# Fitting an antibody to ribosomal protein bS18

How can an antibody grip a surface where acidic, basic and aromatic side chains crowd together? A charge that suits one neighbour may repel the next, while the rings favor shelter from water. That is the problem posed by this site on bacterial small ribosomal subunit protein bS18.

Target sequence: MAQQRKQQRNNTPKKQEKRYCFFKAYDIEDVDYKDIETLRRFLSSNMKIKPRRKTGLSAKYQRKVAKAIKQARIAGLLGFTAK

Starting antibody Fv: VH: QVQLQQSDAELVKPGASVKISCKASGYTITSQYMHWAKQKPEQGLEWIGYINPKSGSTKYNEKFKGKATLTADKSSSTAYMQLNSLTSEDSAVYFCKRQVPPHWGQGTTLTVSS VL: DIQMTQSPASLSVSVGETVTITCRASENINKLLAWYQQKQGKSPQLLVYAFNDLKDGVPSRFSGSGSGTQYSLKINSLQSEDFGSYYCQHDRKYPTTFGGGTRLEIK

HC and LC mark the antibody's heavy and light chains, each numbered sequentially, and residues without either label belong to the target. Each trial changes the template, meaning the best design so far. All structures and outcomes are computed predictions, untested by experiment.

## Trial 1: LC Y49D

Q: Framework residue LC Y49 rests against target F22 and R41, hydrogen-bonding to the latter. What does aspartate do here?

A: It scores below the template, and no reliable pose emerges. Aspartate could in principle pair with arginine, but it probably cannot replace the ring's reach and nonpolar surface.

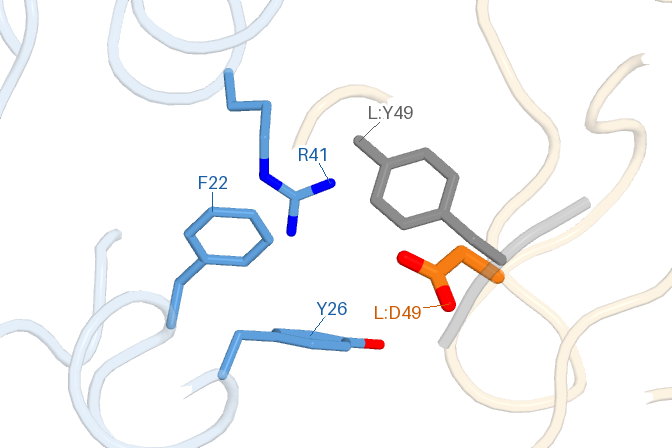
LC Y49D, overlaid on the template's pose by target F22, Y26 and R41, with the old side chain gray, the new one orange and target residues blue. Only one of the repeated predictions is pictured each time, with dashes for its possible hydrogen bonds; the description keeps to bonds found in a majority of the models.

## Trial 2: LC K55H

Q: LC K55, in CDR-L2, forms a salt bridge with target E37. How does histidine compare?

A: The two score about level, so the template stays. Histidine hydrogen-bonds to E37 and lies against it, while the HC gains contacts with I28, D35 and E37. A full positive charge seems dispensable here.

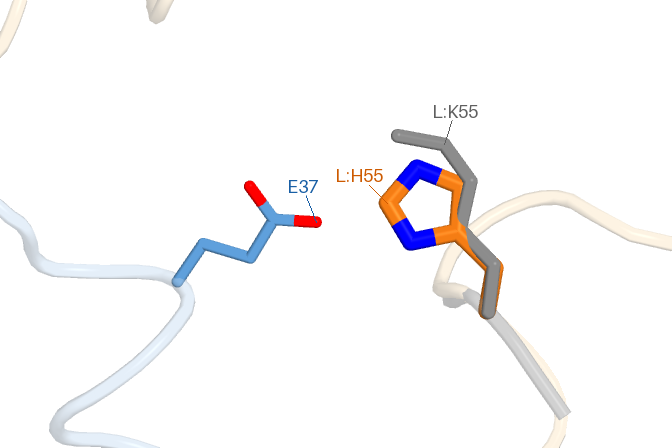
LC K55H beside target E37.

## Trial 3: LC D53R

Q: LC D53, in CDR-L2, pairs with target R41. What follows from reversing its charge?

A: The variant scores far below the template and has no dependable placement. Facing one arginine with another likely turns attraction into repulsion.

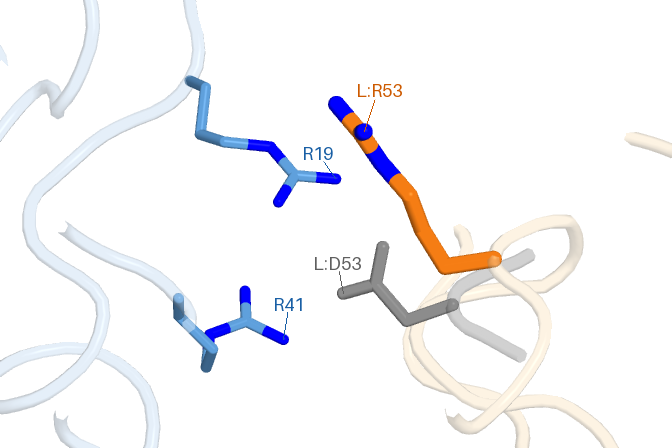
LC D53R, overlaid on the template's pose, with target R19 and R41.

## Trial 4: LC D91I

Q: LC D91, in CDR-L3, only grazes target Y26. How does isoleucine fare?

A: Far below the template, with the pose left uncertain. So light a contact does not explain the drop. Perhaps the aspartate helps shape its loop.

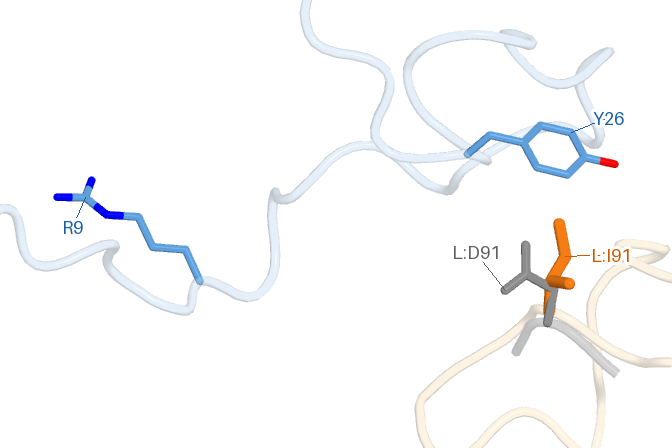
LC D91I with target R9 and Y26.

## Trial 5: LC N30Y/A50Q

Q: LC N30, in CDR-L1, has no stable target contact. LC A50, in CDR-L2, sits against Y26 and hydrogen-bonds to it through its own backbone. What if both grow larger?

A: The pair scores below the template. The pose shifts, the tyrosine skims Y20, and HC Q32 meets I28. The new glutamine stays against Y26 and bonds to R41, but the backbone bond is gone. That loss may matter, though the two changes cannot be separated.

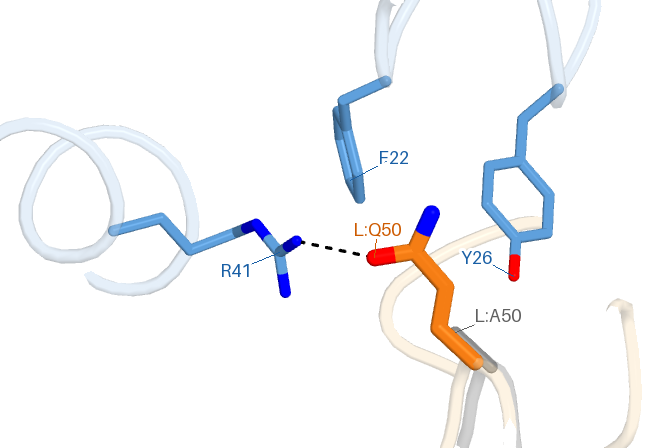
LC A50Q among target F22, Y26 and R41.

## Trial 6: LC K31Y

Q: LC K31, in CDR-L1, makes no lasting contact with the target. What does tyrosine bring?

A: This design scores above the template and replaces it. The ring just brushes Q16, but the pose moves and LC Y94 gains a hydrogen bond to D27. The benefit may come from that repositioning, or from removing a positive charge near a lysine-rich stretch of the target.

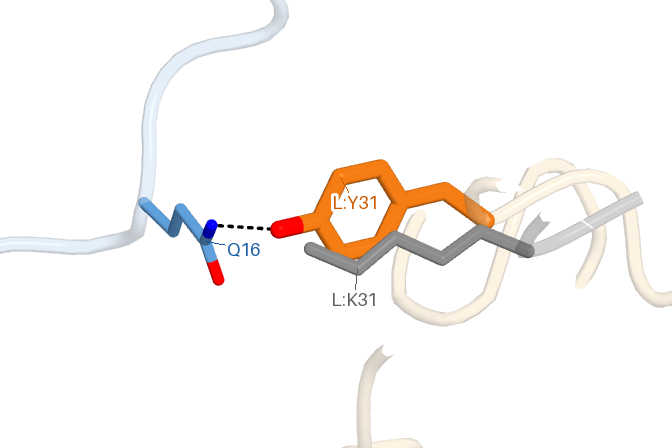
LC K31Y near target Q16.

## Trial 7: LC L32G

Q: LC L32, in CDR-L1, nestles against target A25 and Y26. What happens with glycine?

A: The design scores far below the template, and no trustworthy pose is found. Glycine probably leaves a nonpolar patch uncovered and may loosen the loop.

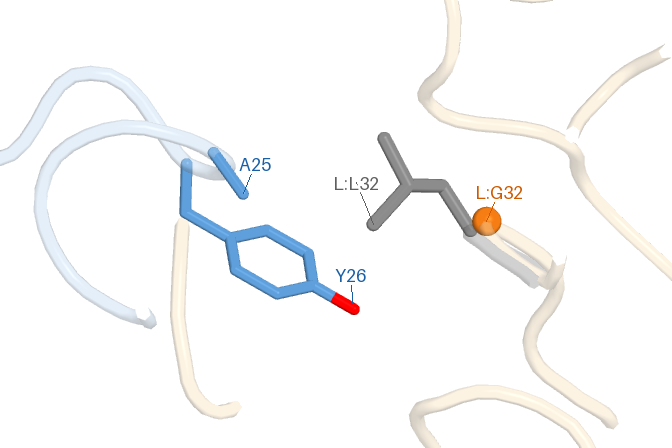
LC L32G, overlaid on the template's pose, with target A25 and Y26.

## Trial 8: LC Y94V

Q: LC Y94, in CDR-L3, now hydrogen-bonds to target D27. Where does valine leave the design?

A: It scores above the template and is carried forward. Valine has no steady target contact, and HC V100 loses touch with I28, but HC Y33 gains a hydrogen bond to D27. The two tyrosines may have been competing for that carboxylate.

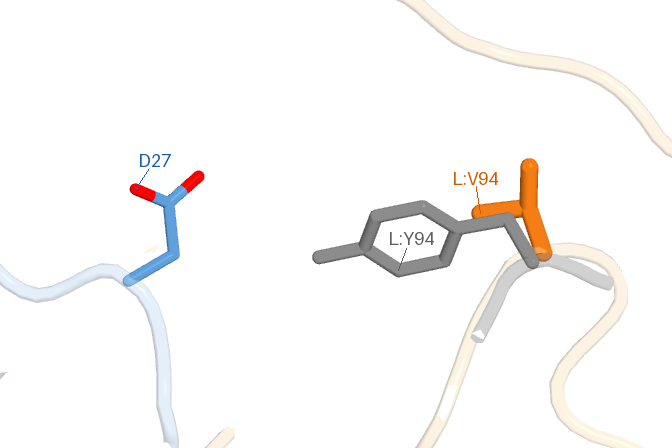
LC Y94V with target D27.

## Trial 9: HC Y33K and LC K55G

Q: HC Y33, in CDR-H1, lies against target D27 and hydrogen-bonds to it, while LC K55 pairs with E37. How do lysine and glycine, respectively, perform?

A: Together they score above the template and become the new one. HC K33 forms a salt bridge with D27, the glycine lets go of E37, and LC L32 picks up contact with A25. The new charge pair plausibly helps while other residues still serve E37, but neither change is tested alone.

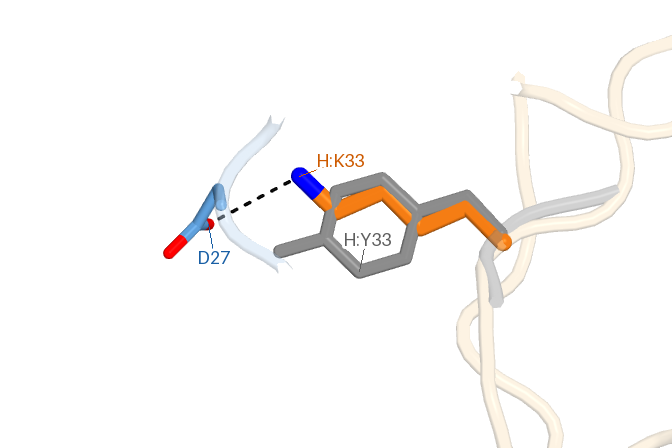
HC Y33K beside target D27.

## Trial 10: HC R98H and LC Y49L

Q: HC R98, in CDR-H3, forms salt bridges with target D35 and E37, and LC Y49 contacts F22 and R41. What comes of histidine and leucine in their places?

A: The combination scores far below the template. Histidine hardly reaches D35, and leucine only skims F22, Y26 and R41. HC V100 regains I28, but LC D53 loses a salt bridge with K15. Both changes give up polar bonds, so either could be responsible.

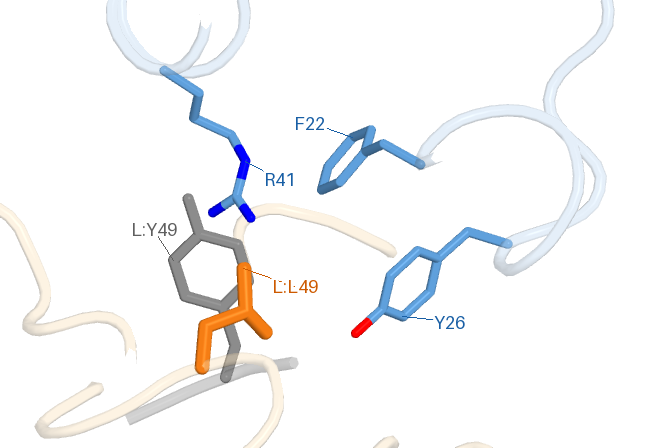
LC Y49L with target F22, Y26 and R41.

## Trial 11: HC R98V

Q: What if HC R98, the partner of target D35 and E37, alone becomes valine?

A: The result scores far below the template. Valine makes no lasting target contact, which suggests that spanning the two acids takes a long, positive side chain.

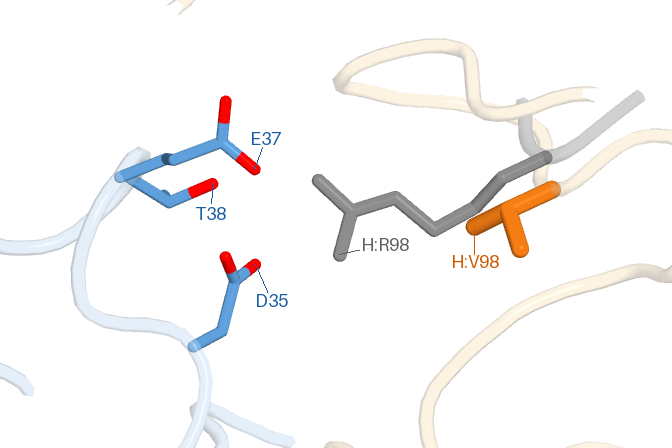
HC R98V with target D35, E37 and T38.

## Trial 12: HC Q99R/P101E

Q: In CDR-H3, HC Q99 hydrogen-bonds to the backbone of target Y26, and HC P101 rests on E37. What is the effect of charging both?

A: This variant scores far below the template. The arginine keeps the backbone bond and leans on Y26, while the glutamate touches T38 and pairs with R41. Despite further new HC contacts, three salt bridges vanish: HC R98 to E37, HC K54 to E29, and LC D53 to K15. Those losses may outweigh the gains, but neither change can be singled out.

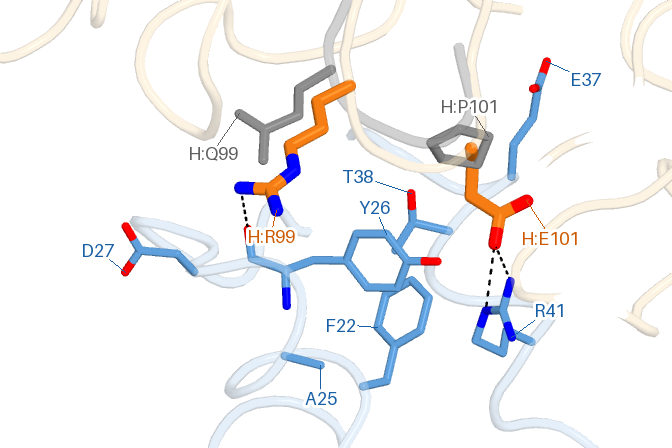
HC Q99R/P101E with target residues including Y26, E37, T38 and R41.

## Trial 13: HC S57N

Q: HC S57, in CDR-H2, has no regular target partner. How does asparagine do?

A: It scores roughly even with the template, which is kept. Asparagine finds no partner either, consistent with a position outside the interface.

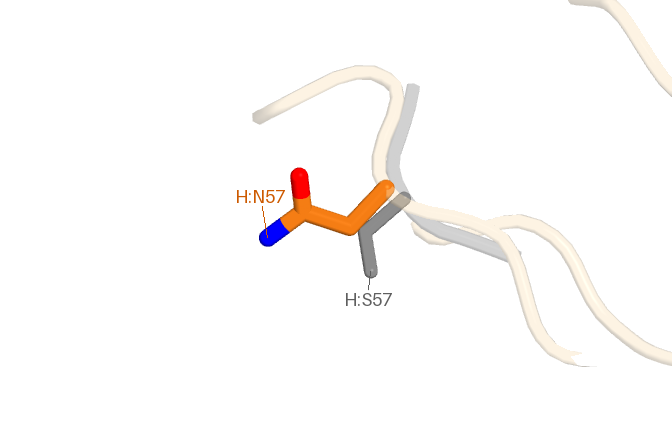
HC S57N, with no target residue close enough to draw.

## Trial 14: HC T28V

Q: HC T28, in CDR-H1, hydrogen-bonds to target D32 through both backbone and side chain. What does the similarly shaped valine do?

A: Valine scores below the template. The backbone bond survives, but a methyl group replaces the hydroxyl and merely touches D32. The missing hydrogen bond is the likely cost.

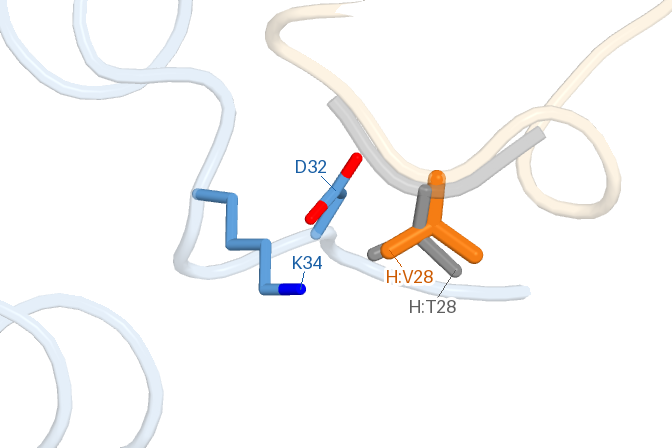
HC T28V with target D32 and K34.

## Trial 15: HC P101R and LC F51H

Q: HC P101 lies against target E37, and LC F51, in CDR-L2, lightly touches Q16. How do arginine and histidine, respectively, work out?

A: They score far below the template. The arginine pairs with D35 and E37 and bonds to T38, the histidine grazes K18, and HC V100 reaches I28. However, HC R98 loses its bridge to D35, HC H103 its bond to E37, and LC D53 its bridge to K15. The new arginine may displace existing partners, though the LC change could also contribute.

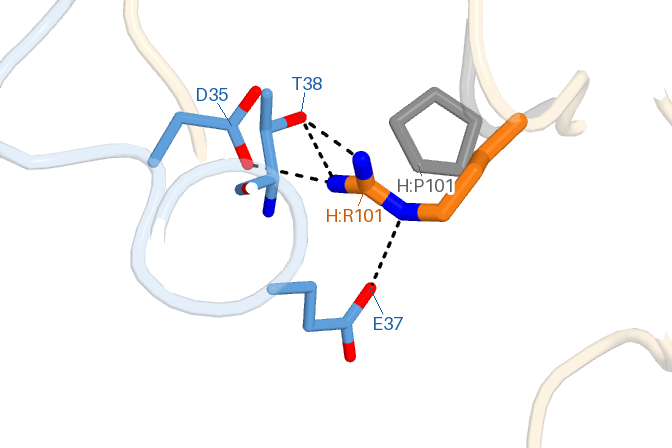
HC P101R with target D35, E37 and T38.

## The resulting design

The best design carries HC Y33K and LC K31Y/Y94V/K55G. It scores far above the starting antibody, and its predicted interface is moderately confident.

Final sequence: VH: QVQLQQSDAELVKPGASVKISCKASGYTITSQKMHWAKQKPEQGLEWIGYINPKSGSTKYNEKFKGKATLTADKSSSTAYMQLNSLTSEDSAVYFCKRQVPPHWGQGTTLTVSS VL: DIQMTQSPASLSVSVGETVTITCRASENINYLLAWYQQKQGKSPQLLVYAFNDLGDGVPSRFSGSGSGTQYSLKINSLQSEDFGSYYCQHDRKVPTTFGGGTRLEIK

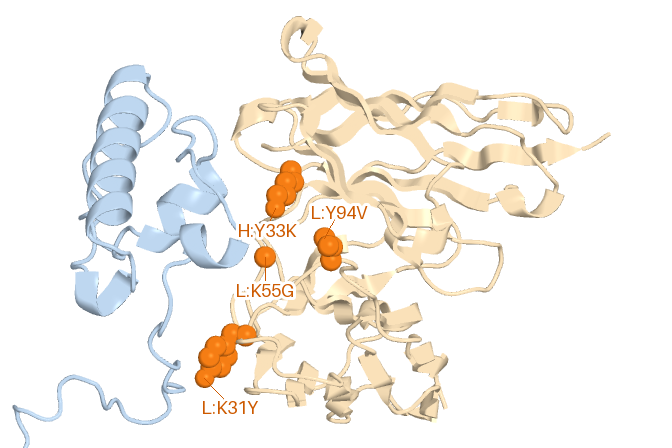
The final complex, with the target pale blue, the antibody pale orange and changed side chains as orange spheres.

## What this target wants

Along the target's acidic stretch, the predictions favor positive charges and hydrogen-bond donors. Arginine at HC 98 spans D35 and E37, and threonine's hydroxyl at HC 28 serves D32. Lysines at HC 33 and HC 54 meet D27 and E29/D30, though their individual value is untested.

The basic patch favors aspartate at LC 53, which in the final model reaches K15, K18 and R41. Around F22, A25 and Y26, the predictions favor tyrosine at LC 49 and leucine at LC 32, with HC V100 adding nonpolar cover. Toward the edges, they prefer tyrosine at LC 31, now against Y20, and valine at LC 94.

The predictions disfavor a positive charge facing R41, stripping side chains from the aromatic patch, and isoleucine at LC 91. Both variants that put a charge in place of HC P101 also fare poorly, each alongside another change, suggesting that new salt bridges are a poor trade when established ones break.